Substitutions in a minibinder against a Mor transcription activator domain-containing protein

Target sequence, possibly a single domain of the protein: MIYKNGRDVLPPSLLKELQKYVQGELVYIPKPSDRRASWGEVSGTRKLLAERNEEIYRFFTSGWTIMDLEKKYHLSGESIRKIIVKTR

Starting binder, 89 residues: GPDDRPQLIIIFPESDEGLELGLDRIEAGEPFAEDMSEEEAIAQLPPENQASVRAILAVIRRYGLEPEISVMTMEDDDGNPVSLSRITV

The two are predicted to dock like this:
């Protein structure tokens, strides 16, 4: 299928499929020439990551081990430890 | 010139320091390397991430799009590599 939507926005089905292969953090910028839109997408990504880190901290204080958190979030133990320290 | 095509930027590695550095560089508008073939760009990525990027490019092509990839590499304060792949669609 050929995408014909004027290249302003990628199809949601494409973005969903791409997530299956991402081994890192994906930042999607639908209008790169509009700097306000780029800043919005970066800010949204920062918010999601902050929410993840608060969740990690809550699981840790509830008794989850660093090894459990490594497996759940696909992060190194070093990253988990740093998140726990910085979040509280 | 300015390109209105959508972009997908993938930040490697998974540490918070590397992620923050990558986000800062995107926000600052740092240029990605130019005049690099797709294979040359992919080769700059850690080997474990190359298969992921190849799969991503293949999916994009299956949708009938012609992606262009460029890569930016840098180091965090500990000297660890941080890589960004920008795929312009």
């Amino acid at each position: 299928m050929i995408y014909k939507n004027g290249r302003d926005v990628l199809p949601p089905s494409l973005l969903k499929e791409l997530q299956k292969y991402v081994q890192g953090e994906l930042v999607y910028i639908p209008k790169p020439s509009d700097r306000r839109a780029s800043w919005g997408e970066v800010s949204g990504t920062r918010k999601l990551l902050a929410e993840r880190n608060e969740e990690i901290y809550r699981f840790f204080t509830s008794g989850w081990t660093i090894m459990d958190l490594e497996k759940k979030y696909h992060l190194s133990g070093e990253s988990i430890r740093k998140i726990i320290v910085k979040t509280r | 010139g300015p390109d209105d095509r959508p972009q997908l930027i993938i930040i490697f590695p998974e540490s918070d320091e590397g992620l923050e550095l990558g986000l800062d560089r995107i926000e600052a508008g740092e240029p990605f390397a130019e005049d690099m073939s797709e294979e040359e760009a992919i080769a700059q990525l850690p080997p474990e991430n190359q298969a992921s990027v190849r799969a991503i490019l293949a999916v994009i092509r299956r949708y009938g799009l012609e992606p262009e990839i460029s890569v930016m590499t840098m180091e965090d304060d500990d000297g660890n590599p941080v890589s960004l792949s920008r795929i312009t669609v």

The site centred on target strand E25–I29, which paired with the binder's first strand. Binder helix 1 lay against target W39, V42, R46 and L49, while helix 3 covered target L14, L18, Y21 and V22. All structures and effects on binding were computed rather than measured. Each round was built on and compared with the best design so far, termed the reference.

In round 1, F12N was predicted to be strongly affinity-enhancing and became the reference. The phenylalanine in strand 1 had rested against target Q23, whereas asparagine hydrogen-bonded to that residue's backbone. A small amide probably suited this polar spot better than an aromatic ring.

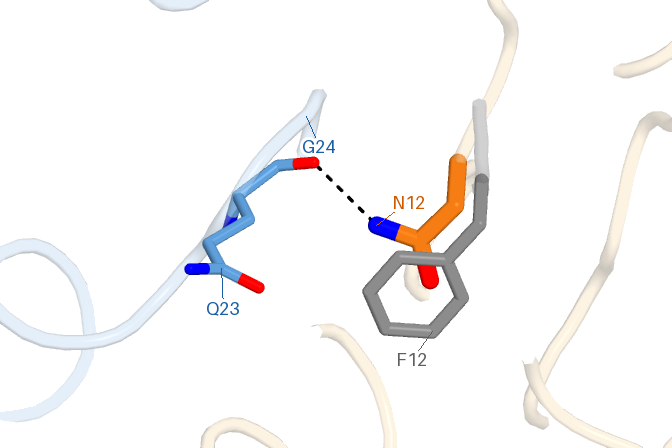
F12N beside target Q23 and G24, with the old side chain in gray, the new one in orange and target residues in blue. Throughout, dashed lines are the polar contacts of just the one model drawn; the description keeps to bonds found in a majority of the models.

In round 2, a binder carrying P6D, N12F and T88E was expected to bind less strongly and was set aside. Its loop residue D6 added hydrogen bonds to target Y28 and K31, while position 88 in strand 3 had no stable contact either way. N12F removed the bond to target Q23 and, given round 1, plausibly contributed to the loss.

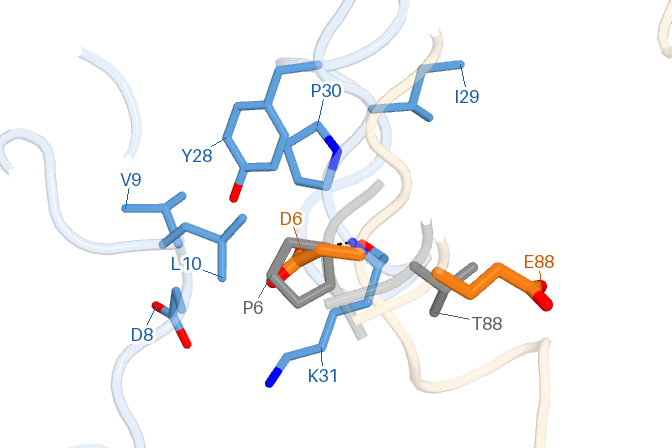
P6D and T88E, with target residues including L10, Y28, P30 and K31.

After E48G in round 3, the binder showed parity in predicted affinity, and the reference was retained. Both residues at this helix 3 position only grazed target Q23, so there was apparently little to lose.

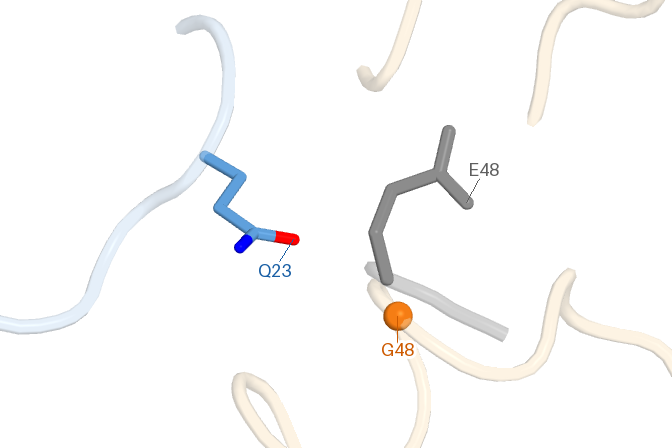
E48G beside target Q23.

In round 4, E14K was modelled as likely on par with the reference and was not kept. The loop glutamate had brushed target S76 and S79, and lysine found no lasting partner, suggesting that the sign of the charge mattered little.

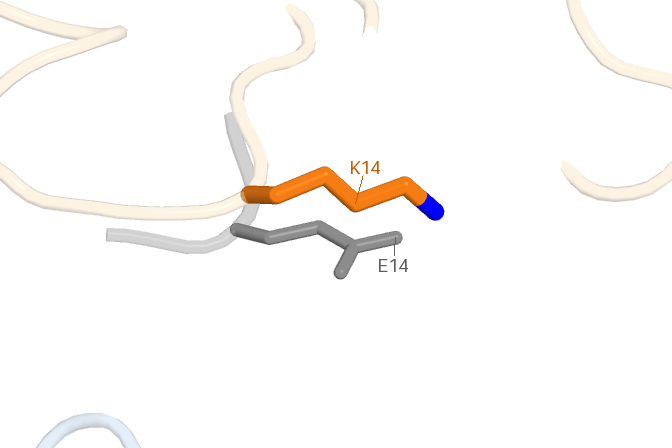
E14K, with no target residue near enough to be shown.

With E27M in round 5, the modelled association seemed to deteriorate, and the substitution was dropped. Methionine in helix 1 still lay against target W39 and V42 but could not reproduce the glutamate's salt bridge to target R46. Nonpolar contact was apparently no replacement for that charge pair.

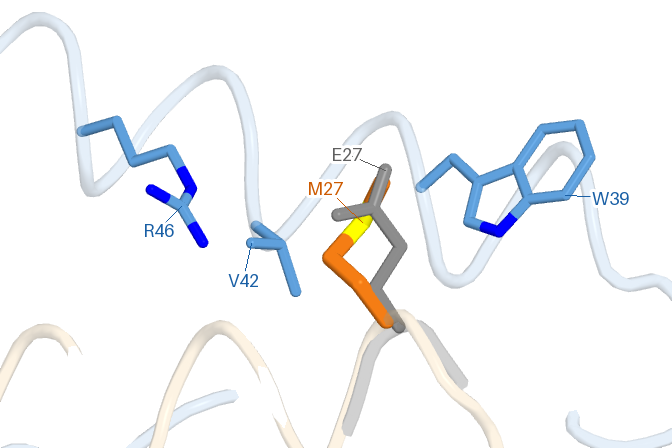
E27M with target W39, V42 and R46.

Round 6 examined I26F, and the computed result was parity with the reference, which stood. The larger helix 1 side chain kept contact with target V42 and exchanged target V27 for I29. Binder N12 lost its bond to target Q23, hinting that this bond alone did not explain round 1.

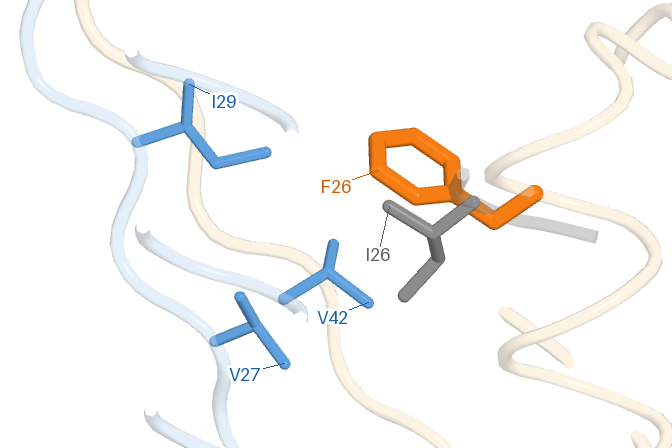
I26F with target V27, I29 and V42.

In round 7, I9T was predicted to be affinity-neutral and was not adopted. Both residues paired with target V27 through the backbone of strand 1. Threonine, being β-branched like isoleucine, presumably preserved the strand geometry.

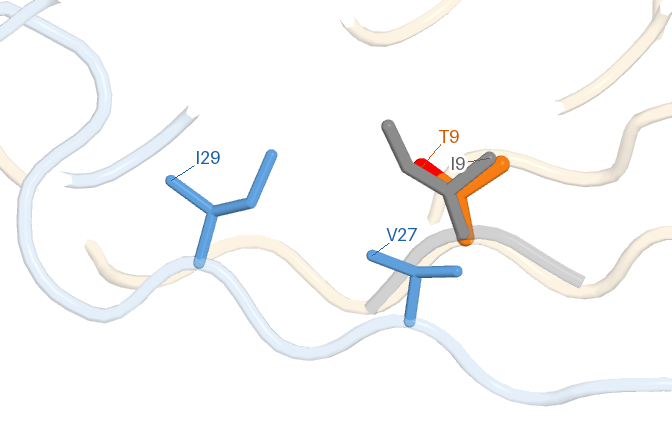
I9T beside target V27 and I29.

In round 8, a binder carrying L23V was expected to bind much less strongly and was discarded. Leucine had reached from helix 1 to target V42, T45 and R46, of which valine touched only R46. The shorter side chain probably left this patch underfilled, and valine is also less favorable in helices.

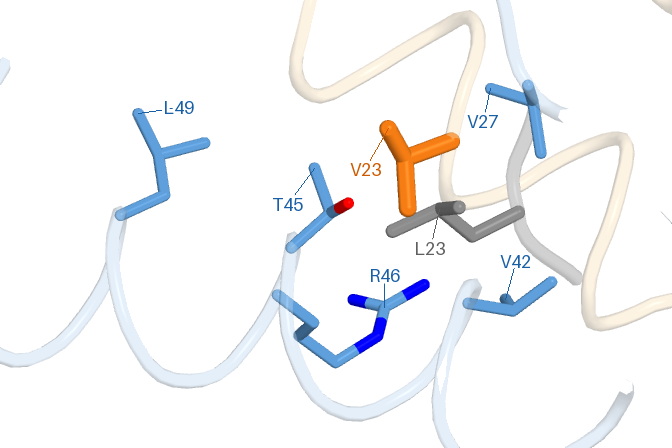
L23V with target V27, V42, T45, R46 and L49.

After R5K, I11V and E14N in round 9, the binder showed a loss in predicted affinity, leaving the reference unchanged. Its loop position 5 stayed at the fringe of target P30 and P32, strand position 11 kept its backbone pairing with target E25, and loop position 14 lost marginal contact with target S76 and S79. These small shifts did not identify a cause.

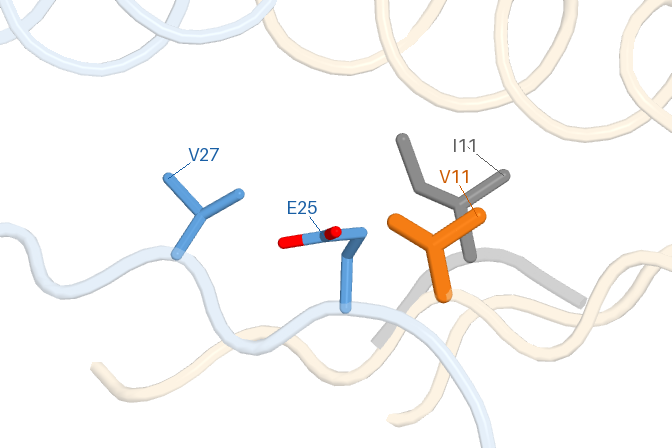
I11V beside target E25 and V27.

In round 10, S15N was modelled as likely equivalent to the reference and was not carried forward. Serine and asparagine at this loop position both made only glancing contact with target S79.

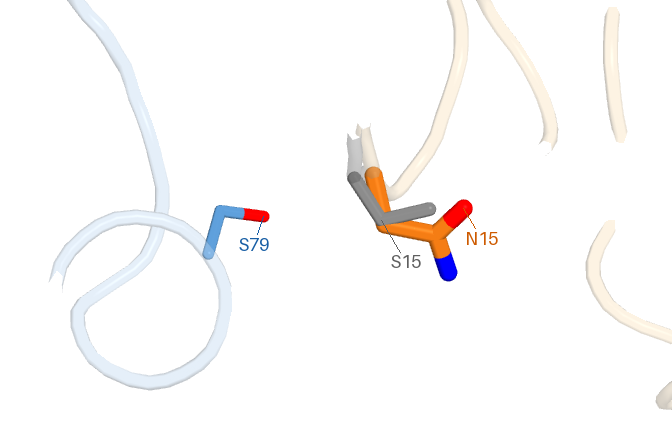
S15N beside target S79.

With I26V in round 11, the modelled association seemed to hold, and the reference stayed in place. The smaller helix 1 residue lost contact with target V27 but kept target V42, which may have sufficed.

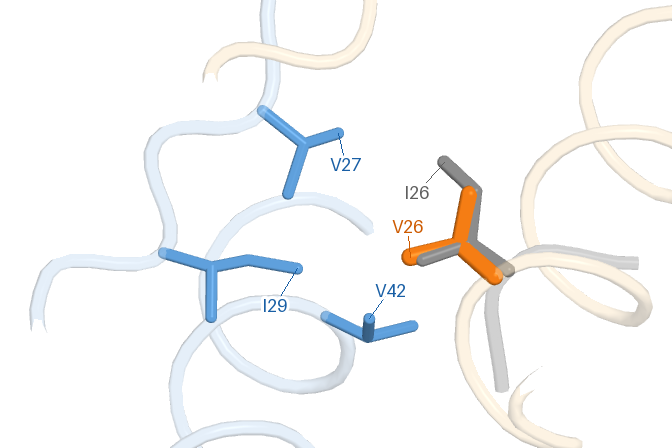
I26V with target V27, I29 and V42.

Round 12 examined P13A, and the computed result was a gain in binding, making this the new reference. Neither loop residue engaged the target much, with proline skimming target G24 and alanine target H74. However, binder E14 and D16 gained backbone hydrogen bonds to target S76 and S79, respectively. Removing the rigid proline may have let the loop settle against the target.

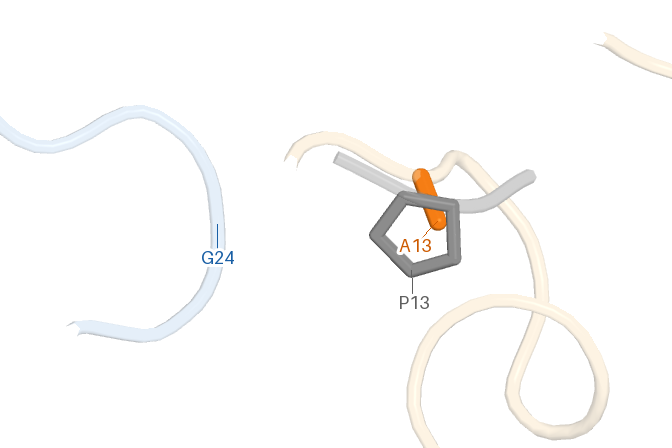
P13A beside target G24.

In round 13, Y63W was predicted to be affinity-neutral and was not retained. Both rings, on helix 3, rested on target P11 and L14. A hydrogen bond to target S13 gave way to one with target E17, apparently an even exchange.

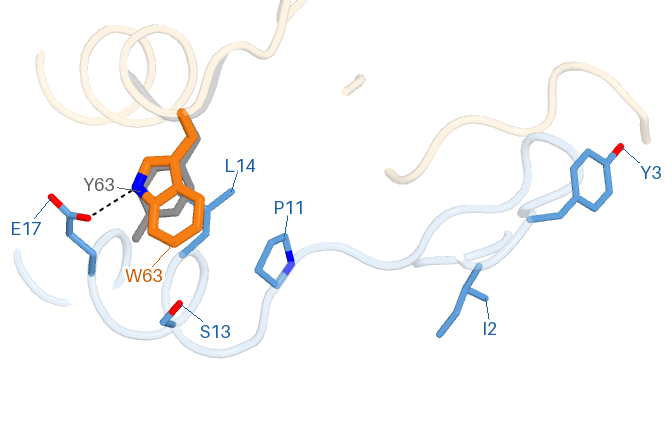
Y63W with target residues including P11, S13, L14 and E17.

In round 14, a binder carrying P6D, I11P and D78N was expected to bind far less strongly and was rejected. Its loop residue D6 again bonded to target Y28 and K31, while loop position 78 lost both a salt bridge to target K82 and a like-charge encounter with target E78. In strand 1, position 11 no longer paired with target E25. Proline lacks a backbone amide hydrogen, making I11P the likeliest cause, although it was not tested alone.

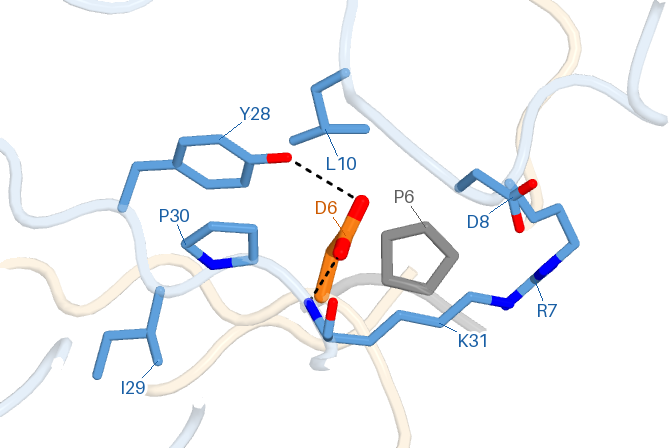
P6D with target residues including L10, Y28, P30 and K31.

After I26L in round 15, the binder showed a loss in predicted affinity, so isoleucine was kept. Both isomers reached from helix 1 to target V27 and V42, so the local contacts did not explain the result. Elsewhere, binder E17 lost its salt bridge to target K82, and binder E27 its backbone bond to target W39.

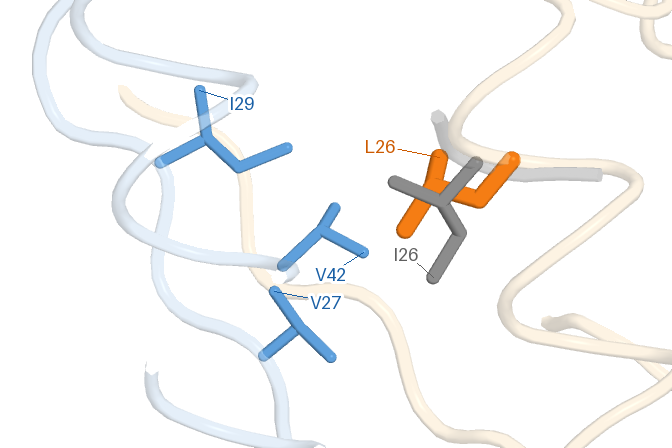
I26L with target V27, I29 and V42.

In round 16, E17Y was modelled as likely a poorer binder than the reference and was dropped. The helix 1 glutamate had formed a salt bridge with target K82, whereas tyrosine made no persistent contact. An acidic residue probably better complemented this basic patch.

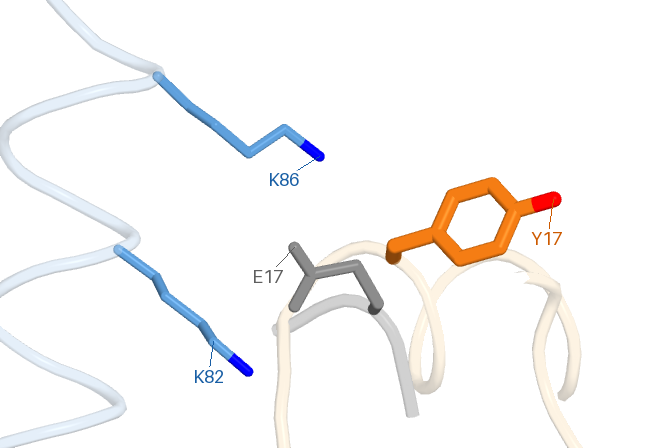
E17Y with target K82 and K86.

With E14I, D78N and P81T in round 17, the modelled association seemed to improve, and the variant became the reference. Its loop residue I14 kept the backbone bonds to target S76 and also packed against it. D78N removed a negative charge near target E78 at the cost of the salt bridge to target K82, while position 81 in strand 3 still lacked stable contact. Added packing or reduced repulsion may have helped, but the contributions could not be separated.

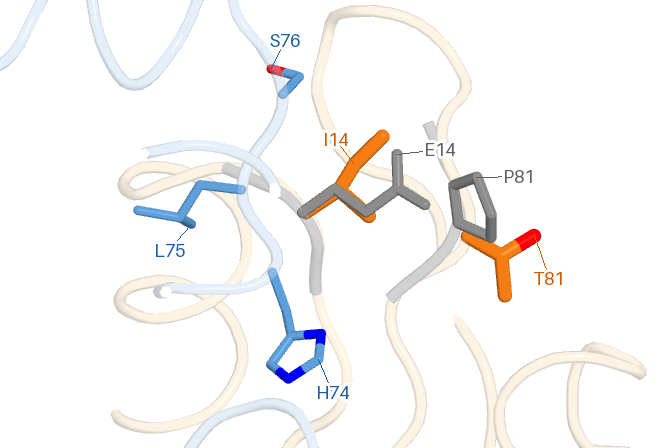
E14I and P81T, with target H74, L75 and S76.

Round 18 examined I56V, I60R and N78F, and the computed result was a large loss in binding, so the reference stood. In helix 3, I56 had contacted target L18, Y21 and V22, and I60 target L18, while binder loop residue N78 had only skirted target E78. The variant could not be placed reliably on the target, so its contacts were unknown. A shorter side chain and a new charge may have disrupted the hydrophobic face, though no substitution could be blamed individually.

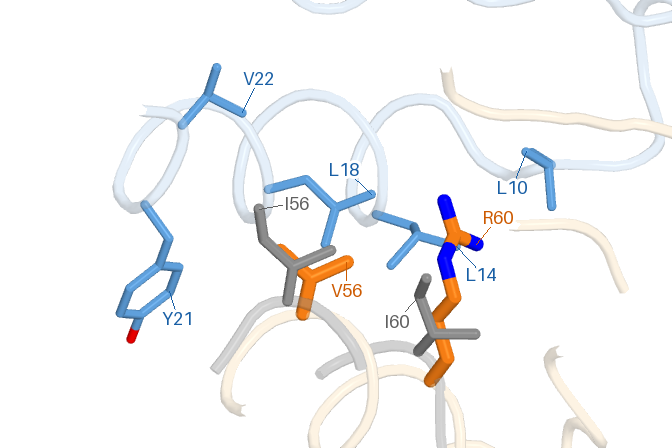
I56V and I60R superimposed on the reference pose, with target L10, L14, L18, Y21 and V22.

The best design overall came from round 17 and carried F12N, P13A, E14I, D78N and P81T. It was predicted to bind far better than the starting binder, with a confidently modelled interface.

Final sequence: GPDDRPQLIIINAISDEGLELGLDRIEAGEPFAEDMSEEEAIAQLPPENQASVRAILAVIRRYGLEPEISVMTMEDDNGNTVSLSRITV

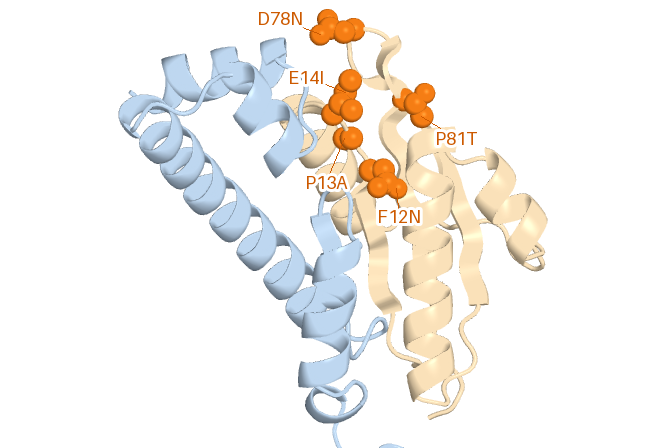
The final complex, with the target in pale blue, the binder in pale orange and side chains that differ from the start as orange spheres.

Overall, the predictions favored a binder strand whose positions 7, 9 and 11 paired with target I29, V27 and E25, followed by a small polar residue at 12 and alanine rather than proline at 13. In helix 1, they favored leucine at 23 and glutamates at 17 and 27, with binder D16, E20 and D24 also pairing with the target's arginines. Position 26 accepted isoleucine, valine or phenylalanine, but fared worse with leucine. In helix 3, nonpolar I56, V59 and I60 and an aromatic residue at 63 covered the patch formed by target L14, L18 and Y21. The predictions argued against shortening binder residue 23 or removing the charge at 17 or 27 and, on the weaker evidence of combined substitutions, against proline in the paired strand or a charge within the hydrophobic face of helix 3.